Student: What is the target, and where does the binder sit on it?

Tutor: It is a rhodanese domain-containing protein from Entamoeba. The binder, a nanobody, covers a patch of helices, loops and strands. Every structure and binding effect discussed here is computed, not measured.

Student: Here is the target sequence: MDIEVDYINDEQLIQLMKDEKIKLQIFDVRSSDVGTCVIHGAINYRVTELMKKIPQILEKYHNYNYIVVHCMRSQQRGPKCARALKEAFITSKYFSTSNVSIVILAGGFSNFFNKHFQEEDLFDSIE

And the starting nanobody: QVQLQESGGGLVQAGGSLRLSCTTSGRTSDIYAVSWFRQAPGEEREFVGAILAKSGTAYYADSVKGRFTISRDNAKNTFYLQMNSLKTEDTAVYYCAAKVYLLIGGLPVYQIYWGQGTQVTVSS

Predicted structure:
Amino acid sequence: MDIEVDYINDEQLIQLMKDEKIKLQIFDVRSSDVGTCVIHGAINYRVTELMKKIPQILEKYHNYNYIVVHCMRSQQRGPKCARALKEAFITSKYFSTSNVSIVILAGGFSNFFNKHFQEEDLFDSIE
Amino acid sequence: QVQLQESGGGLVQAGGSLRLSCTTSGRTSDIYAVSWFRQAPGEEREFVGAILAKSGTAYYADSVKGRFTISRDNAKNTFYLQMNSLKTEDTAVYYCAAKVYLLIGGLPVYQIYWGQGTQVTVSS
């Protein structure tokens, strides 16, 4: 039975990024296709690394408002990781006492970059 | 916006069975999941299990797997915890909690509502 994970779009993500009252963590699960930058504040974990880190991610971020997961287009790797993380959250000791929303960035890095590349503050360089 | 009331607790001998009810009211259509917890004197509240309202999929703590079952009766807005093969270490106050899903400004938001608890005592 598949766990449903909500999507948010690029404009909604920017709204969350700019709201100082919102605790937000972004996970970028690109691998060989990660280029020179990530969305500001994102942690880049390949799929296999994110899967191994799920317990630590839940321990650290269960009290955040949002955990956002994406890959290049958010069609396979991103949704796979987000569903695994949400399933682990639902079965964890944190689920019934913490209200973090685990969501997918619709369109992934590609859509976000193509629309917003001129806003340099929205990106962190990785080289 | 959601109220929960547990019932069905009581005294039962080890090896016996008991069914708890969690009756929900208010905006019950917004319930995403219902969880059961328990708390023994001097201990922290312990997760027992949860059920997703839409799919009916249930998840359990290892300590109760195979002995406890969570179910739902949509017509009565009630969730059940069927407890079989009870042990003295199952003695606790049992709580249900509802996680509610809302869209606020198009963004997903979760909220949690708790019941008041019902005592289960398992004697040897």
């Amino acid at each position: 039975m598949d766990i449903e994970v909500d999507y948010i779009n690029d404009e909604q993500l920017i709204q969350l990024m700019k709201d100082e009252k919102i605790k937000l963590q972004i996970f970028d699960v690109r691998s060989s296709d990660v280029g020179t930058c990530v969305i500001h504040g994102a942690i880049n974990y390949r799929v296999t690394e994110l899967m191994k880190k799920i317990p630590q991610i839940l321990e650290k971020y269960h009290n955040y408002n949002y955990i956002v997961v994406h890959c290049m287009r958010s069609q396979q790797r991103g949704p796979k990781c987000a569903r695994a993380l949400k399933e682990a959250f639902i079965t964890s000791k944190y689920f019934s006492t913490s209200n973090v929303s685990i969501v997918i960035l619709a369109g992934g890095f590609s859509n976000f970059f193509n629309k917003h590349f001129q806003e340099e503050d929205l990106f962190d360089s990785i080289e | 916006q959601v109220q929960l009331q547990e019932s069905g607790g009581g005294l039962v001998q080890a090896g016996g069975s008991l069914r708890l009810s969690c009756t929900t009211s208010g905006r019950t259509s917004d319930i995403y999941a219902v969880s059961w917890f328990r708390q023994a004197p001097g201990e922290e509240r312990e997760f027992v299990g949860a059920i997703l309202a839409k799919s009916g999929t249930a998840y359990y703590a290892d300590s109760v797997k195979g002995r406890f079952t969570i179910s739902r009766d949509n017509a009565k807005n009630t969730f059940y915890l069927q407890m079989n093969s009870l042990k003295t270490e199952d003695t606790a106050v049992y709580y249900c909690a509802a996680k509610v899903y809302l869209l606020i400004g198009g963004l997903p938001v979760y909220q949690i509502y708790w019941g008041q608890g019902t005592q289960v005592t398992v004697s040897s």

How do they meet?

Tutor: Numbering each chain sequentially, the binder's CDR1 and CDR2 mainly face target K86, I90, T91, F95 and S96. CDR3 follows the target from F95 to S101 and reaches its D6, Q12, L16 and Y66. Each trial makes substitutions in the parent sequence, the best binder so far, and is compared with it.

Student: Good or bad for binding: Y32W, S35R and P108S together?

Tutor: Very bad, by prediction. In the parent sequence, Y32 hydrogen-bonds to target K86, S35 to target S96, and P108 rests against target D6 and Y66. The variant has no reliable pose, so its contacts cannot single out a culprit.

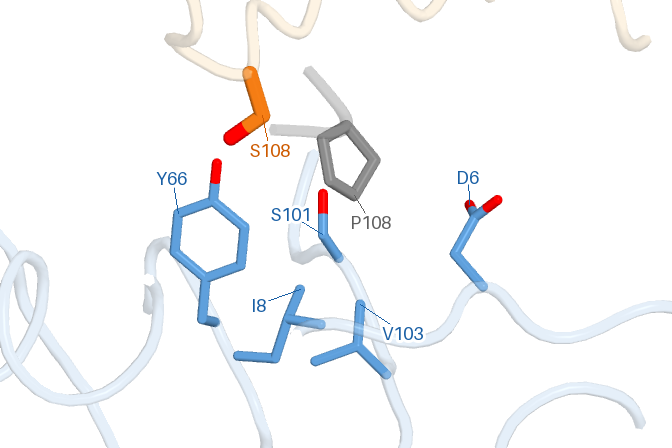
P108S is overlaid on the parent's pose near target D6, Y66 and S101, with the old side chain gray, the new orange and target residues blue. Only one of the repeated predictions is pictured each time, with dashes for its possible hydrogen bonds; some don't hold up in repeat predictions, and the text doesn't count them.

Student: In what direction, if any, would Y59I with Y110L move binding?

Tutor: Sharply downward, as modelled. Binder Y59 lies against target I90 and T91, while Y110 hydrogen-bonds to target K86 and touches N99 and S101. No dependable pose shows what either replacement does.

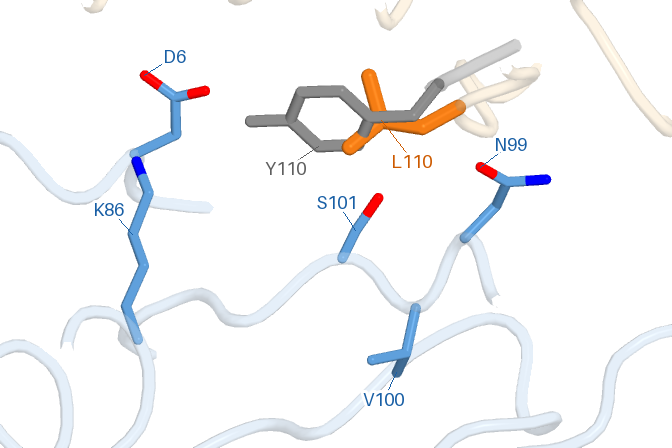
Y110L is shown with target K86, N99 and S101.

Student: Would A33I, P108V and Y110N tighten or loosen the grip?

Tutor: Loosen it greatly, the prediction says. Binder A33 touches target F95, and P108 makes backbone hydrogen bonds to target Y66 and S101. Losing proline's rigidity and tyrosine's ring might unsettle CDR3, but the variant cannot be placed with confidence.

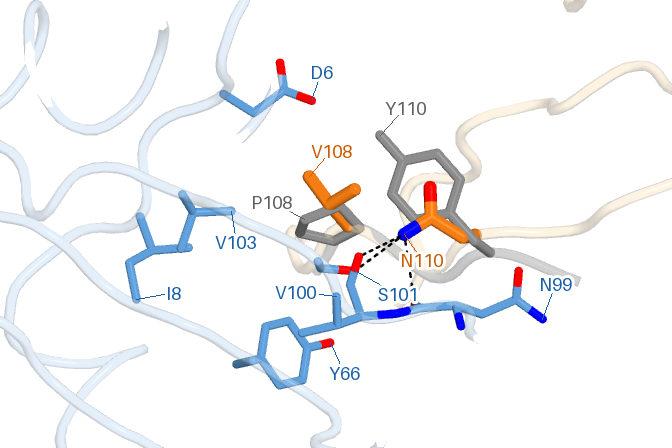
P108V and Y110N appear beside target D6, Y66, N99 and S101.

Student: Does Y32D reduce how well the binder holds on?

Tutor: Yes, the predicted hold is much reduced. Aspartate forms a salt bridge with target K86, replacing tyrosine's hydrogen bond, but gives up the contact with target F95. Binder I112 also leaves target T97 and N99. In these surroundings, the charge pair apparently cannot repay the lost packing.

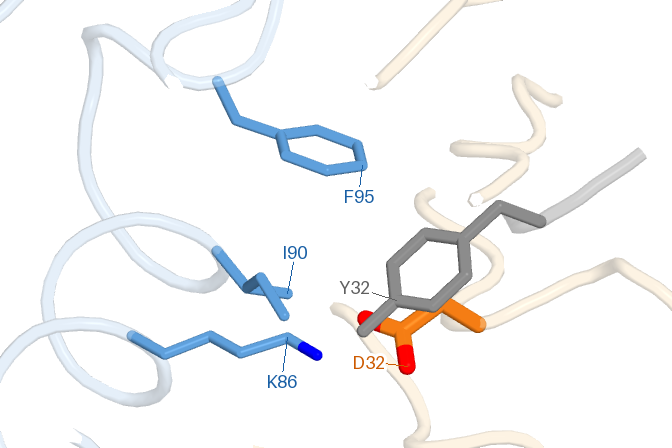
Y32D is shown with target K86, I90 and F95.

Student: Are G106Y and Y110F together good or bad for binding?

Tutor: Very bad in the model, with no trustworthy pose. Binder G106 makes a backbone hydrogen bond to target Q12, and tyrosine may not suit that stretch of loop. Y110F removes the hydroxyl available to target K86. Their effects cannot be separated.

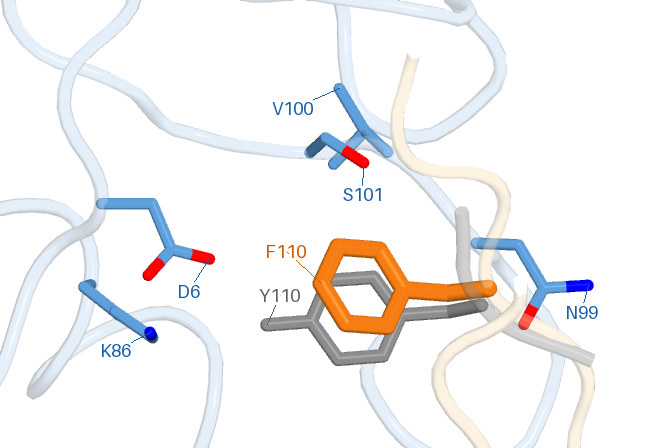
Y110F appears near target K86, N99 and S101.

Student: Which way, if any, would K99S move binding?

Tutor: Far downward, by prediction. The binder's lysine hydrogen-bonds to the backbone of target F95 and S98 and lies against F95. Serine still touches F95 but makes neither bond, probably because it is too short.

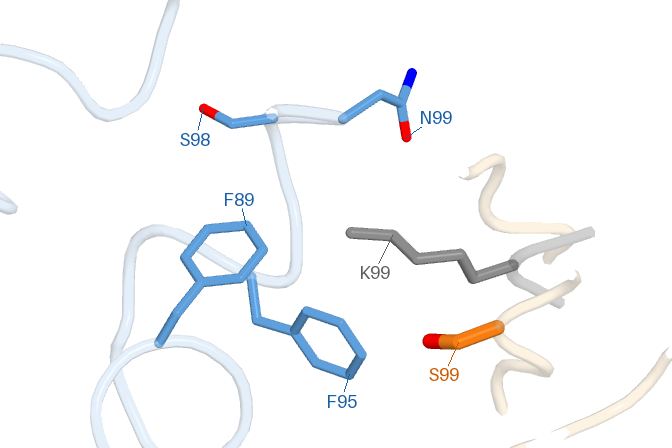
K99S is shown with target F89, F95, S98 and N99.

Student: Would S35R alone tighten or loosen the grip?

Tutor: It is expected to loosen it severely. The small serine hydrogen-bonds to target S96, whereas the arginine variant finds no convincing pose, suggesting too little room. This substitution could by itself account for the first trial, though that does not clear its companions.

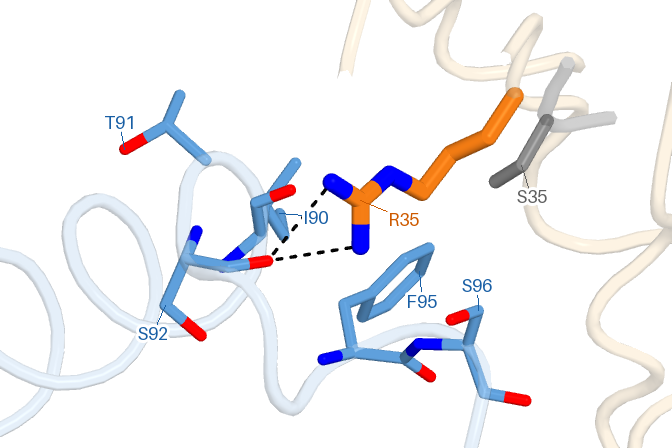
S35R appears among target I90, T91, F95 and S96.

Student: Does L107T weaken the hold?

Tutor: Yes, the computed hold is far weaker. Leucine nestles against target Q12 and L16 on a helix. Threonine is shorter and more polar, so it plausibly covers that surface poorly, although no reliable pose confirms this.

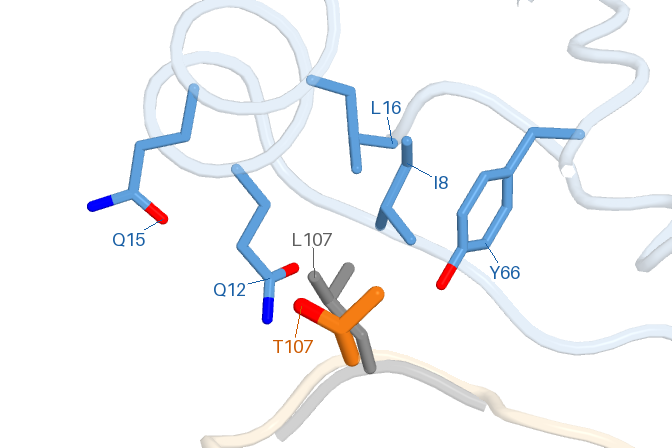
L107T is shown with target Q12, Q15, L16 and Y66.

Student: Good or bad: L107F with Y110D?

Tutor: Bad, as modelled. Phenylalanine keeps leucine's contacts and adds target Q15 and Y66. Aspartate hydrogen-bonds to target S101, but tyrosine's packing and its bond to target K86 disappear, as does binder Y101's bond to target D6. Those losses may outweigh whatever phenylalanine offers.

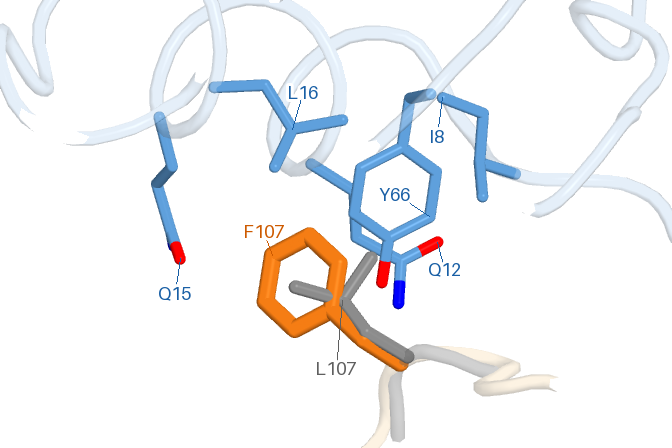
L107F appears beside target Q12, Q15, L16 and Y66.

Student: In what direction would S35L with P108V move binding?

Tutor: Steeply downward, the prediction says, and the pose is uncertain. Leucine cannot reproduce serine's hydrogen bond to target S96, and valine lacks the proline ring beside target D6 and Y66. Either could be responsible.

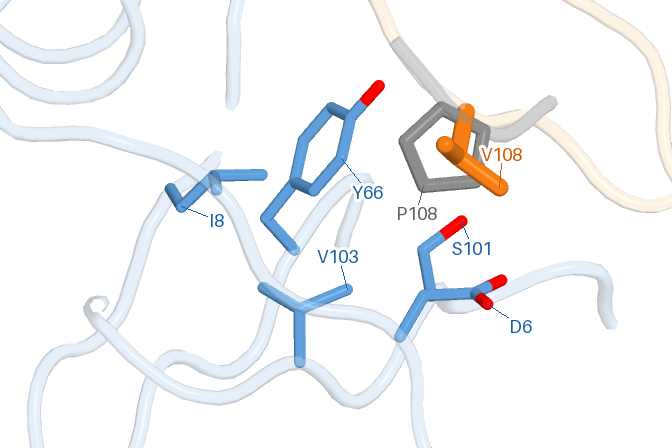
P108V is shown with target D6, Y66, S101 and V103.

Student: Would S35H with Y110Q tighten or loosen the grip?

Tutor: Loosen it greatly, by computation. Histidine touches target F95 instead of bonding to S96. Glutamine keeps contact with target N99 and bonds to the backbone of V100, but loses K86 and S101. The new contacts seem a poor exchange for the old.

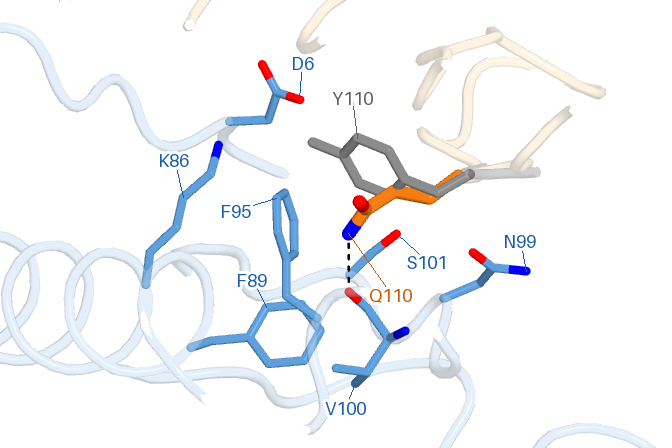
Y110Q appears near target K86, N99, V100 and S101.

Student: Do Y32F and S55F reduce the hold?

Tutor: Yes, the predicted hold is reduced. Binder F32 lies against target I90 and F95 but has no hydroxyl for K86. Binder S55 has no steady contact, and F55 only grazes target D2, perhaps leaving a hydrophobic ring exposed for little return.

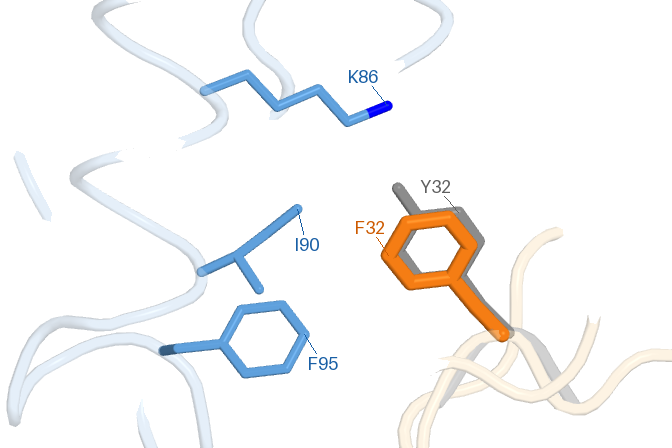
Y32F is shown with target K86, I90 and F95.

Student: Is K99L good or bad for binding?

Tutor: Bad in the model, though less so than serine. Leucine also loses the bonds to the backbone of target F95 and S98, but it contacts both I90 and F95. Hydrophobic packing seems to compensate only partly for lysine's amino group.

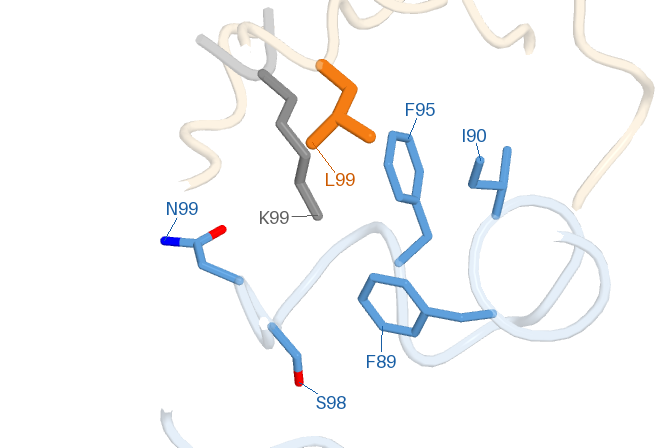
K99L appears among target I90, F95 and S98.

Student: Which way would L52N with G105A move binding?

Tutor: Far downward, as computed. Binder L52 leans on target I90, while G105 only brushes target Q12. A polar amide may suit isoleucine poorly, or alanine may constrain CDR3; without a dependable pose, both are guesses.

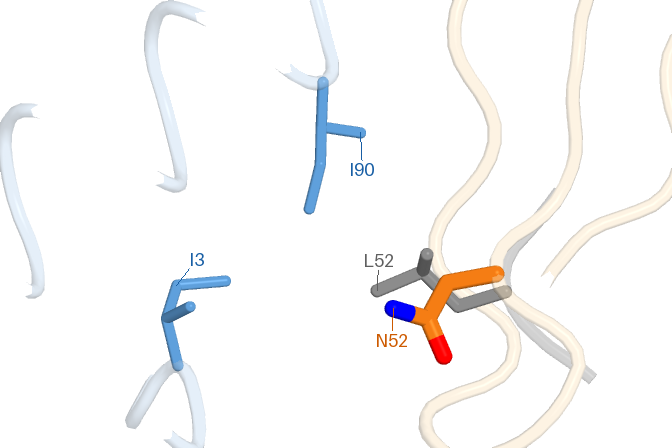
L52N is shown with target I3 and I90.

Student: Would Y59N tighten or loosen the grip?

Tutor: Tighten it, by prediction, so Y59N enters the parent sequence. Tyrosine lies against target I90 and T91, which asparagine only skims. Binder K54 also loses its salt bridge to target E4, and binder Y110 its bond to target K86. These contacts do not explain the gain.

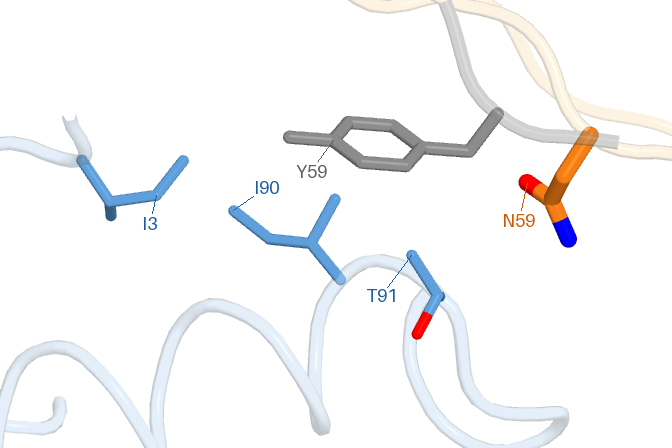
Y59N appears beside target I3, I90 and T91.

Student: Do T57Y and Y101R reduce the hold?

Tutor: No, the modelled hold becomes firmer, and both are carried forward. Binder Y57 settles against target M1, which threonine hardly reaches. At binder position 101, a hydrogen bond to target D6 becomes a salt bridge, and binder K54 regains target E4. Added surface and complementary charge may both help, but neither substitution is tested alone.

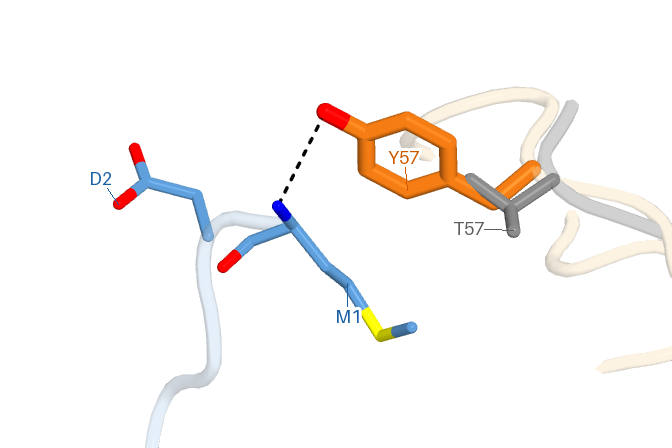
T57Y is shown with target M1 and D2.

Student: Good or bad for binding: Y32D, L52A and K54S?

Tutor: Good, the prediction says, and all three are kept. Binder Y32, by now contacting only target F95, gives way to a salt bridge with target K86. Alanine gives up leucine's close contact with target I90 and F95, and serine drops lysine's bridge to target E4; both touch the target only lightly.

The pose shifts, bringing binder A33 against target I90 and binder S35 and F37 against target F95, while S35 loses its bond to target S96. Y32D alone was strongly unfavorable earlier, so its effect seems to depend on its surroundings. Perhaps the smaller CDR2 side chains permit a pose that suits it.

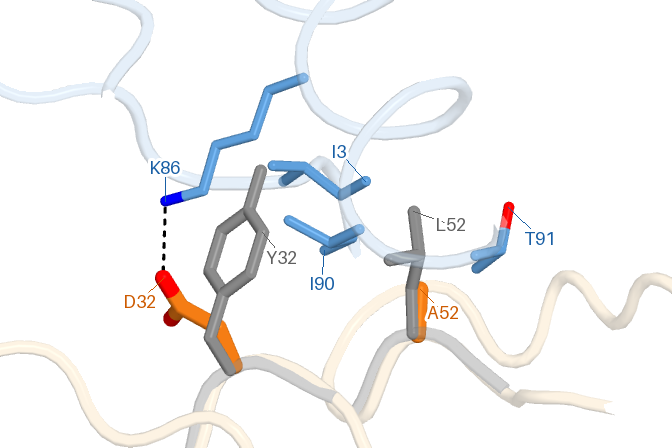
L52A and Y32D appear near target I3, K86, I90 and T91, with the old binder overlaid on the new pose.

Student: Which design is best overall?

Tutor: The one carrying Y32D, L52A, K54S, T57Y, Y59N and Y101R. It is predicted to bind far better than the start, with a confidently modelled interface: QVQLQESGGGLVQAGGSLRLSCTTSGRTSDIDAVSWFRQAPGEEREFVGAIAASSGYANYADSVKGRFTISRDNAKNTFYLQMNSLKTEDTAVYYCAAKVRLLIGGLPVYQIYWGQGTQVTVSS

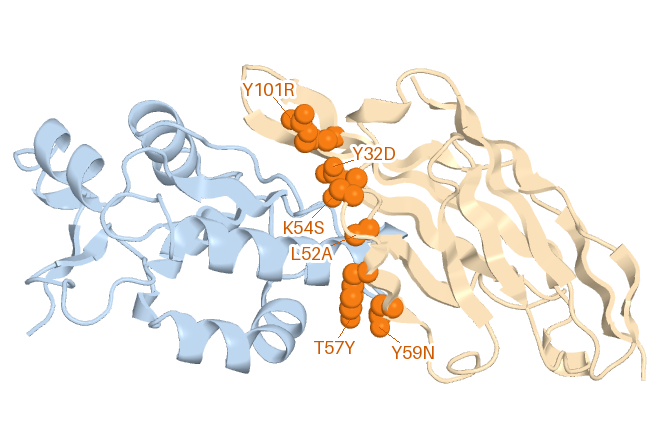
The whole final complex shows the target in pale blue and the binder in pale orange, with side chains that differ from the start as orange spheres.

Student: What does this target want from a binder?

Tutor: The predictions favor surrounding target F95 with small side chains, binder A33, S35 and A50, and larger hydrophobic ones, binder F37, F47 and I112. They favor lysine at binder position 99 to reach the target backbone. Complementary charges flank this patch, with binder R101 facing target D6 and, in the shifted pose, binder D32 facing target K86.

In CDR2, the favored combination has small residues at 52 and 54, with binder S55 bonding to target E87, Y57 lying on target E87 and T91, and N59 bonding to the backbone of target T91. In CDR3, it keeps G106 and L107 against target Q12, P108 against target Y66, and Y110 against target I90, N99 and V100.

The predictions argue against bulk at binder position 35, serine or leucine at 99, threonine at 107, and aspartate at 32 in the otherwise unchanged starting binder. Every trial replacing binder P108 or Y110 also lowers predicted binding, though always alongside other substitutions.